# Editing an antibody Fv against a PqqD family peptide chaperone

The starting design was an antibody Fv that sat against the strands and adjoining loops of its target, the HPr-rel-A system PqqD family peptide chaperone from Burkholderiales. All structures and outcomes here were computed, and remain plausible predictions untested by experiment.

Target sequence: MSVALATGRFVFLRPDDVVCHVFSDGVVVYDEADGSVQALSPVAGEALLVCKSAGTIGVAELAARLELDQPSREELDSVSALLGQFESMGFLEHTAA

Starting design: VH: QVQLVQSGAEVKKPGSSVKVSCKASGGTSNIPLISWVRQAPGQGLEWMGWIFIIFDWTNYAQKFQGRVIITADESSNTAYMELNSLKSEDTAVYYCAKGWNILIGGKYKFPGGTFHIWGQGTMVTVSS VL: DIVLTQTPLSLPVSLGDQASISCRSSQSLLRSKGDTRLHWYLQKPGQSPKLLIYKVSNRASGVPDRFSGSGSGTDFTLKISRVEAEDLGVYFCSQSQKLFRPTFGAGTKLELK

Here is the predicted structure of the unmutated complex.
């Protein structure tokens, strides 16, 4: 098990530059940094909105806020993958503290 | 090549409403973002708002908030701008406009957020 | 929001002259990331506006190299090295910094003396 998975926290970068709009098929995200627009699925979109609202969040906290009661290993891995995806998209930054 | 074709000129009385259409045709014709810009006679350009058609997302200039309604029909590639409670100072040419967009890796990018393609304009005259 | 002030409002020229048009922003258009979104449009008589320069200095497709844009922060300039008859009309600067919400300068009319 990765130490990052057990103790990792993610900080939402540039909350004033990342604008989200909920629509019928998910969440559209505008990033002021590059003027780009992309759609997220309903689940990924909800997760990003939770991350933005929280400011700083970890895997267990995100799973709880997505209403995953007693999440399975597969569910925790999926939540961890979302956080990694958001980091690769430049919306989150992993921090050791 | 995409073209924006607007509905014809209109003459309106004060207090009424006008609805101008903007149809995209040619090329790959799916238009994700359409803006409306007006120009009173002898005056400059004034942005009114935009619609992101596929996301049903609108954004209005503060001056027009509450009087303008921008809608679209995705199936016909047509955007509409409705301006209510018309006054004589609303006499203007109304343009729809878009910039080019690039779809890379599921992202729409709008280089500079510019207006690369303009409709021909629709003259709306408000007089008693 | 962001006010763009153009000078001069009217610019009489002879064909072959150099021309220079200023656009001053009420707020800095510098960005911590990404390019400054300051653009120039030309509207010829009886026509829709047409994009000339985007992101300060990039010429749009088909725009001759006698047109150049420059500037940073609050001060921007459009230059025409040798004015031709087809260059006559009204020039607008525009910014589109936040959420594609543009504003426009009042325009500069380039006209023959």
């Amino acid at each position: 098990m990765s130490v990052a998975l057990a103790t990792g926290r993610f900080v939402f970068l540039r909350p004033d530059d990342v604008v989200c709009h909920v629509f019928s098929d998910g969440v559209v995200v505008y990033d002021e940094a590059d003027g780009s627009v992309q759609a997220l699925s309903p689940v990924a979109g909800e997760a990003l909105l939770v991350c933005k609202s929280a400011g700083t969040i970890g895997v267990a906290e995100l799973a709880a806020r997505l209403e995953l009661d007693q999440p399975s290993r597969e569910e925790l891995d999926s939540v961890s993958a979302l956080l990694g995806q958001f980091e690769s998209m430049g919306f989150l930054e992993h921090t050791a503290a | 090549q995409v073209q924006l074709v607007q509905s014809g000129a209109e003459v309106k009385k004060p207090g009424s409403s006008v609805k101008v259409s903007c149809k995209a045709s040619g090329g790959t014709s799916n238009i994700p973002l359409i803006s409306w810009v007006r120009q009173a006679p002898g005056q400059g350009l004034e942005w009114m708002g935009w619609i992101f058609i596929i996301f049903d997302w609108t954004n209005y200039a503060q001056k027009f908030q509450g009087r303008v309604i921008i809608t679209a029909d995705e199936s016909s590639n047509t955007a509409y701008m409705e301006l209510n409670s018309l006054k004589s100072e609303d006499t203007a040419v109304y343009y729809c406009a878009k910039g080019w967009n690039i779809l890379i890796g599921g992202k729409y990018k709008f280089p500079g957020g510019t207006f690369h393609i303009w409709g021909q304009g629709t003259m709306v005259t408000v007089s008693s | 929001d962001i006010v763009l002030t153009q000078t001069p409002l009217s610019l009489p020229v002879s064909l072959g002259d150099q021309a220079s048009i200023s656009c001053r922003s009420s707020q800095s258009l510098l960005r911590s990331k990404g390019d400054t979104r300051l653009h120039w449009y030309l509207q010829k008589p009886g026509q829709s506006p047409k994009l000339l320069i985007y992101k300060v200095s990039n010429r749009a497709s088909g725009v001759p190299d006698r047109f150049s844009g420059s500037g940073s922060g609050t001060d921007f300039t459009l230059k025409i090295s040798r004015v031709e008859a087809e260059d006559l009309g009204v020039y607008f600067c525009s910014q589109s910094q936040k959420l594609f919400r543009p504003t426009f300068g009042a325009g500069t009319k380039l006209e023959l003396k």

Numbering is sequential along each chain. Antibody residues are marked heavy or light, and unmarked residues belong to the target.

In CDR-H2, heavy F52, F55 and W57 covered a largely hydrophobic patch that included F23, V28 and V37. In CDR-H3, heavy Y108 paired its backbone with V37, and heavy K107 formed a salt bridge with D34. Light R31 and R37 engaged the acidic side chain of target E32, while light L99 and F100 lay against Y30.

1. The first mutant combined heavy F55Y/light Q97G. Heavy F55 had touched F23, V28, V37 and A39 and made a backbone hydrogen bond to H21; light Q97 had only grazed Y30 and E32. When the pair was modeled, the complex was stabilized, and this mutant became the parent sequence. The tyrosine kept the phenylalanine's contacts. Light K98 gained a hydrogen bond to the D16 backbone, although heavy W57 left V19 and light L99 lost its bond to E32. Glycine may have let CDR-L3 settle differently, but neither edit was tested alone.

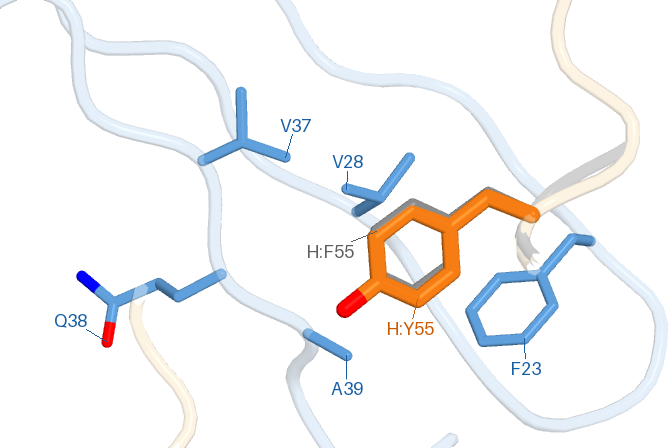
Heavy F55Y beside target F23, V28, V37 and A39, with the old side chain gray, the new one orange and target residues blue. Here and below, any dashes link polar atoms that lie close in one sampled model; a bond that most other predictions lack is treated as absent in the text.

2. The next edits were heavy F110L/light F100L. Heavy F110 had brushed G35 and V37, and light F100 had rested on Y30 and V37. Predicted affinity was compromised, and the parent sequence stood. Heavy L110 gained a backbone bond with G35 and packed against V37, but light L100 reached only Y30, and the backbone bond of light L99 moved from Y30 to E32. The light-chain losses may have outweighed the heavy-chain gains.

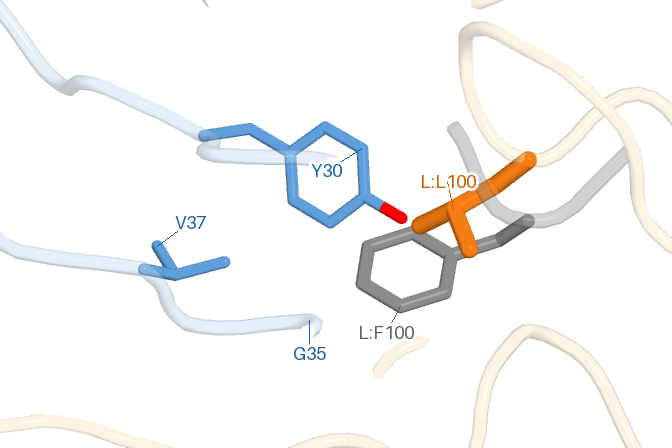
Light F100L beside target Y30, G35 and V37.

3. Light K98R/L99I changed neighbors in CDR-L3. The lysine had bonded to the D16 backbone, formed a salt bridge with D17 and touched E32; the leucine had packed against V19 and Y30, with a backbone bond to Y30. The edits were predicted to render the binder less potent than the parent sequence and were dropped. Arginine kept the salt bridge but lost D16, while isoleucine kept the packing but bonded to E32 in place of Y30. Even conservative changes apparently disturbed the loop's fit.

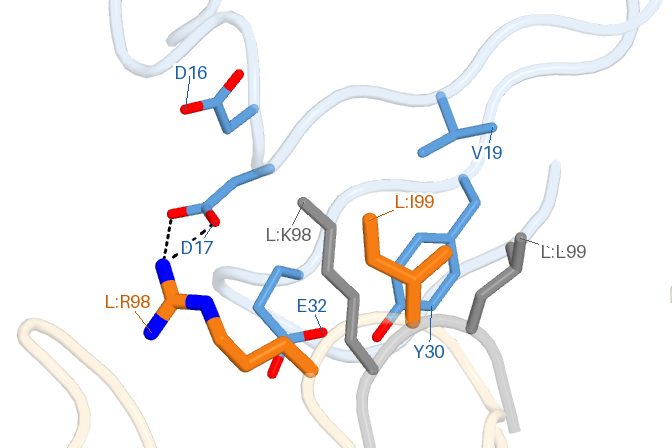
Light K98R/L99I beside target D16, D17, V19, Y30 and E32.

4. In heavy I53P/light K33N, the isoleucine had made no lasting target contact, and the lysine had leaned on A33. Under this mutant, the computed interaction was favored, and it became the parent sequence. Light N33 hydrogen-bonded to the A33 backbone, while heavy P53 stayed clear of the target. Proline may have stiffened CDR-H2, or a short neutral amide may have suited light position 33, where the starting lysine had lain near the like charge of R14.

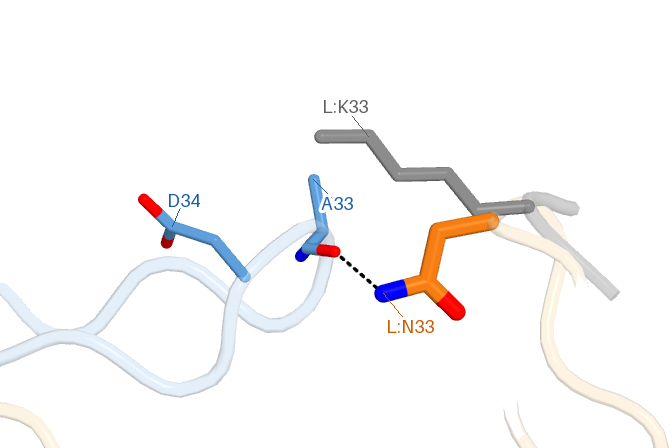
Light K33N beside target A33 and D34.

5. Heavy G105D/T114A altered CDR-H3 residues with no steady hold on the target. When these edits were modeled, the complex was essentially unaffected, and the parent sequence was retained. Neither new residue engaged the target, which probably explained the tolerance.

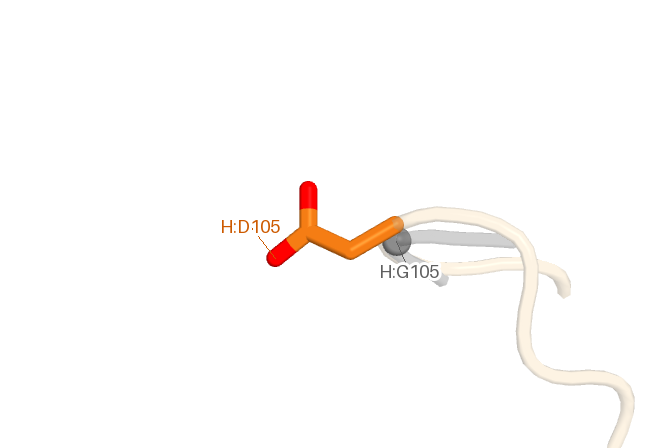
Heavy G105D, with no target residue near enough to be drawn.

6. Heavy Y55W/light L99S replaced the tyrosine on the hydrophobic patch and the leucine on V19 and Y30. Predicted affinity was severely compromised, and the edits were discarded. Tryptophan still covered the patch, but both it and heavy D56 lacked the earlier backbone bonds to H21. Serine gave up the leucine's packing and its bond to Y30, and light K98 lost D17 and E32. The larger ring may have displaced one loop while the small polar serine loosened the other.

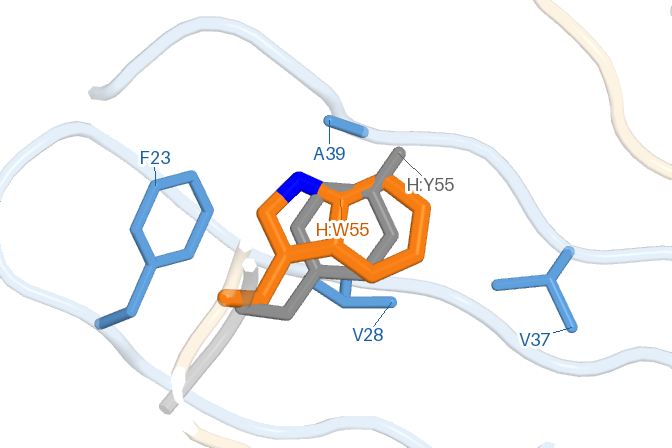
Heavy Y55W beside target F23, V28, V37 and A39.

7. Heavy Y55I/K107W/F110S removed the same tyrosine, the lysine that paired with D34 and touched S36 and Q38, and the phenylalanine that skimmed G35 and V37. The binder was predicted to be far less potent than the parent sequence, which was kept. The mutant could not be placed reliably on the target, so no contacts were available to explain the result.

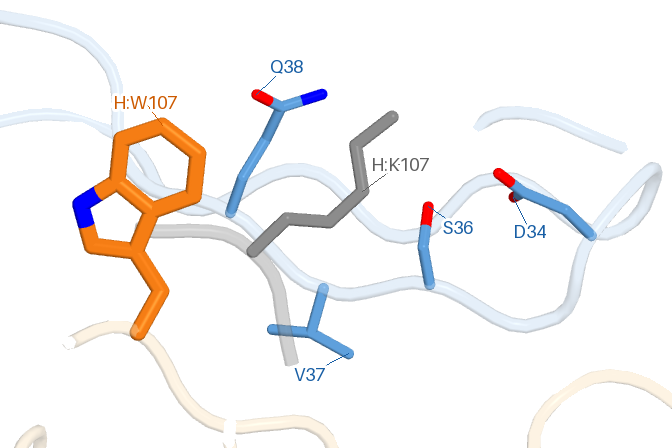
Heavy K107W, laid onto the parent's pose, beside target D34, S36, V37 and Q38.

8. In heavy K107R/light L99T, the old residues had supplied the D34 salt bridge and the packing on V19 and Y30, respectively. The modeled interaction was strongly disfavored, and neither edit was kept. Arginine touched Q38 but, despite its charge, missed D34. Threonine retained the packing, yet its backbone bond moved from Y30 to E32, and light F100 left V37. Side-chain shape seemed to matter at one or both sites, and contacts gained elsewhere did not compensate.

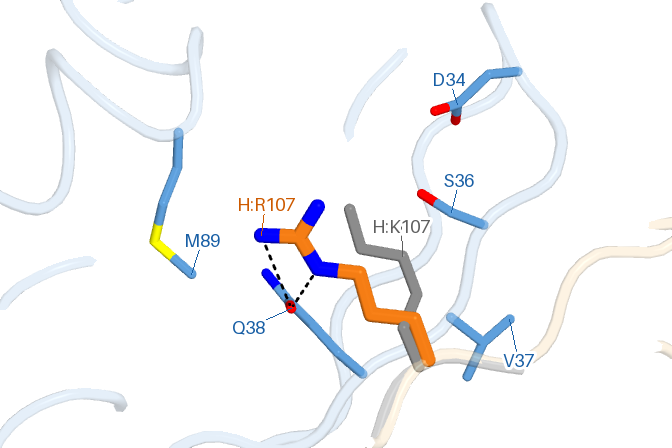
Heavy K107R beside target D34, S36, Q38 and M89.

9. Heavy Y55I/K107R again changed the tyrosine on the hydrophobic patch and the lysine at D34. When the pair was modeled, the complex was greatly destabilized, and the parent sequence stood. No trustworthy binding arrangement emerged. As heavy F110 was intact this time, edits at heavy positions 55 and 107 were enough to unsettle the prediction.

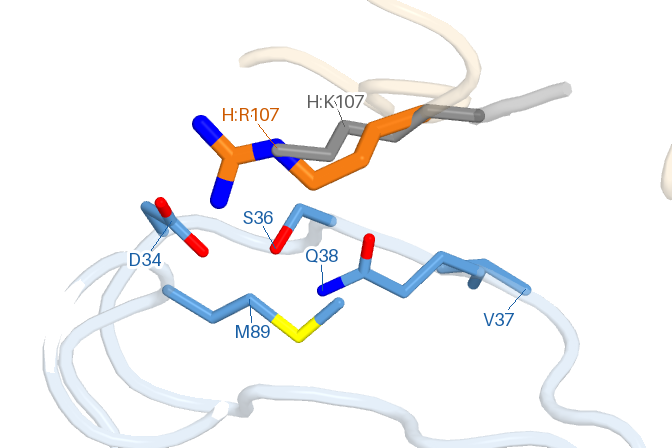
Heavy K107R near target D34, S36, V37 and Q38.

10. In heavy F52V/light N33V, the phenylalanine had pressed against V37 and the asparagine had bonded to the A33 backbone. Computed affinity fell sharply, and the mutant was set aside. Heavy V52 no longer held the target, probably being too short, and light V33 touched A33 without a hydrogen bond. Heavy F110 gained contacts with G35 and V37, but the salt bridges to D34 and D17 disappeared, suggesting a disturbance well beyond the edited sites.

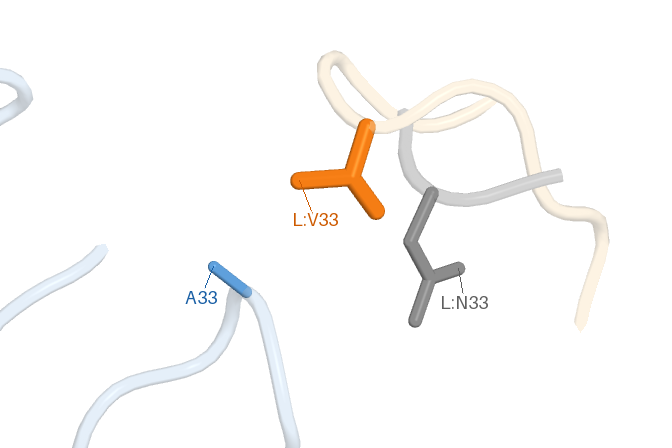
Light N33V beside target A33.

11. Heavy F52L/heavy K107Y/light G97L replaced residues that had, respectively, packed against V37, paired with D34 and grazed Y30. The edits were expected to leave the binder far less potent and were not carried forward. The antibody shifted: heavy L52 met V28, heavy Y107 lay against L40, A44 and M89 and bonded to S41, and light L97 had no steady partner. Heavy Y55 lost V37, and both backbone bonds to H21 vanished. The new contacts were apparently poor substitutes for the old.

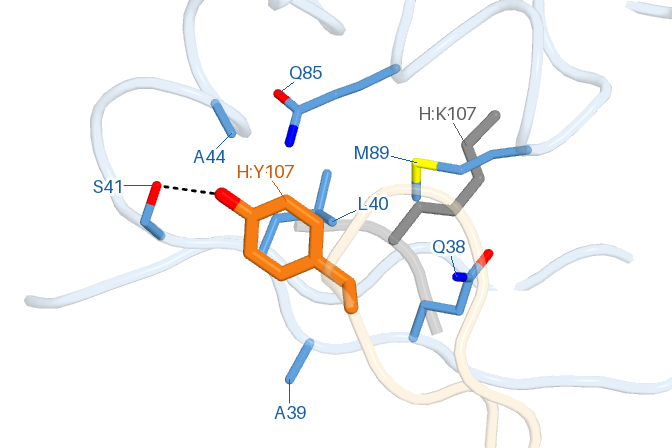
Heavy K107Y, with the parent laid onto the mutant's pose, beside target L40, S41, A44 and M89.

12. Heavy Y55I/light N33V exchanged the ring spanning F23, V28, V37 and A39 and the amide bonded to A33. Under this mutant, the predicted interaction was heavily disfavored, leaving the parent sequence in place. Isoleucine reached only F23 and V28, the backbone bonds to H21 were lost, and valine merely touched A33. A short, branched side chain probably could not replace the ring, although heavy Y55I never appeared alone.

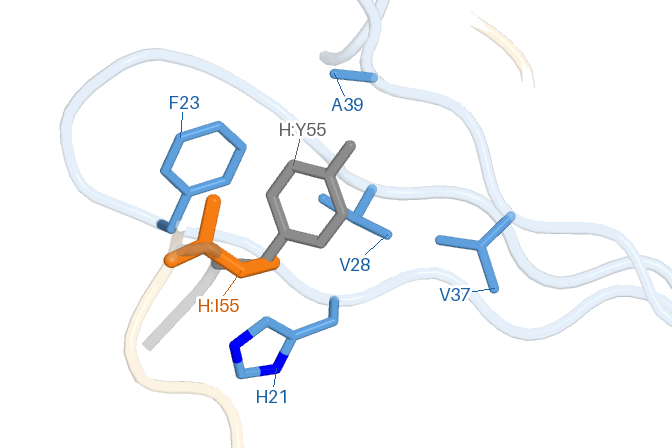
Heavy Y55I beside target H21, F23, V28, V37 and A39.

13. Among the residues changed in heavy W100K/K109Y/H116D, only heavy K109 had made steady contact, with S36. When the edits were modeled, the complex was stabilized, and all three entered the parent sequence. Heavy Y109 lay against both D34 and S36, while heavy K107 released S36. The broad ring may have covered this target loop better, though heavy K100 and D116, which stayed off the target, could have helped by shaping CDR-H3.

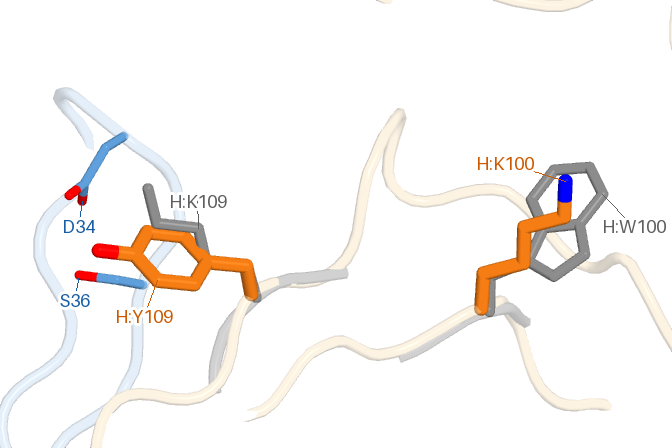
Heavy K109Y/W100K, shown with target D34 and S36.

14. Heavy G105D/light D35E changed two residues without persistent target contacts. Predicted affinity was essentially unaltered, and the parent sequence was retained. Neither new side chain engaged the target. Light N33 lost its bond to A33, suggesting that this bond alone contributed little.

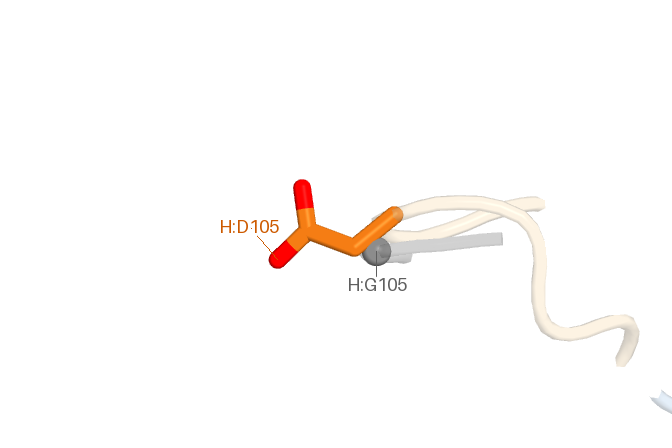
Heavy G105D, with no target residue within drawing distance.

15. In light R31K/K98H, the arginine had held E32 by a salt bridge and a bond to its backbone, while the lysine had paired with D17 and touched E32. The edits were predicted to render the binder less potent and were dropped. Light K31 kept only the salt bridge; light H98 hydrogen-bonded to E32 but lost D17. Lysine offers fewer hydrogen-bond donors than arginine, and histidine is short and mostly neutral, so either edit could have been responsible.

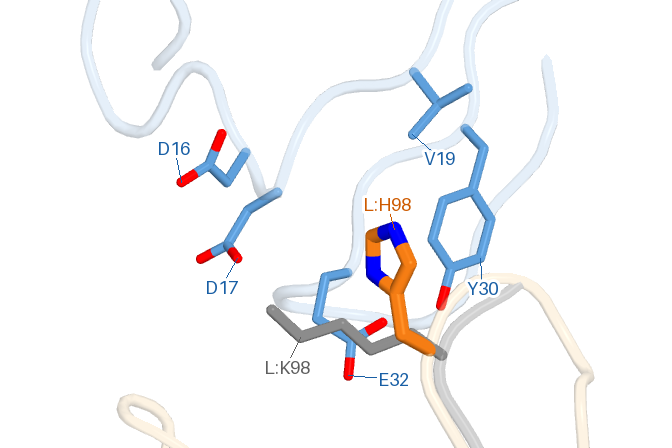
Light K98H beside target D16, D17, Y30 and E32.

The best design was mutant 13, which carried heavy I53P/F55Y/W100K/K109Y/H116D and light K33N/Q97G. It was predicted to be far better than the starting design, with a confidently modeled interface.

Final design: VH: QVQLVQSGAEVKKPGSSVKVSCKASGGTSNIPLISWVRQAPGQGLEWMGWIFPIYDWTNYAQKFQGRVIITADESSNTAYMELNSLKSEDTAVYYCAKGKNILIGGKYYFPGGTFDIWGQGTMVTVSS VL: DIVLTQTPLSLPVSLGDQASISCRSSQSLLRSNGDTRLHWYLQKPGQSPKLLIYKVSNRASGVPDRFSGSGSGTDFTLKISRVEAEDLGVYFCSQSGKLFRPTFGAGTKLELK

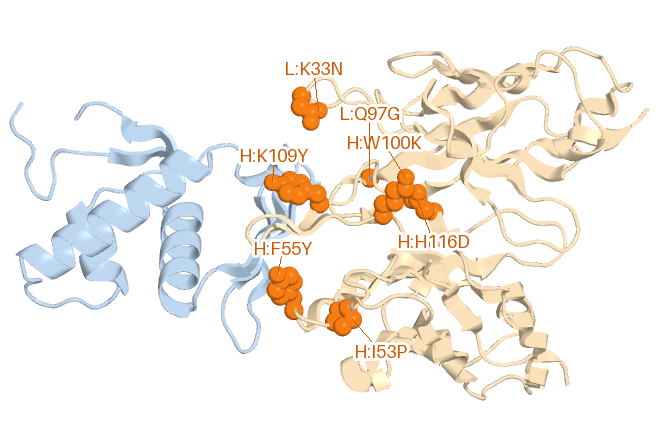
The whole final complex, with the target pale blue, the binder pale orange and side chains that differ from the start as orange spheres.

Against this target, the predictions favored aromatic cover of the hydrophobic patch: phenylalanine at heavy 52, tyrosine at heavy 55 (phenylalanine made the same contacts) and tryptophan at heavy 57, with light L99 and F100 packed against Y30. They favored backbone hydrogen bonds from heavy 55 and 56 to H21, heavy 108 to V37 and light 99 to Y30. The target's acidic residues were best met by lysine at heavy 107 for D34, lysine at light 98 for D17 and arginine at light 31 for E32. Tyrosine at heavy 109 and asparagine at light 33 accompanied gains.

The predictions disfavored mutants with aliphatic residues at heavy 52, heavy 55 or light 100, tryptophan at heavy 55, valine at light 33, or any tested replacement of heavy K107 or light L99. Because edits always came in groups, these preferences remained inferences, but keeping charge or hydrophobicity repeatedly seemed insufficient when side-chain shape changed.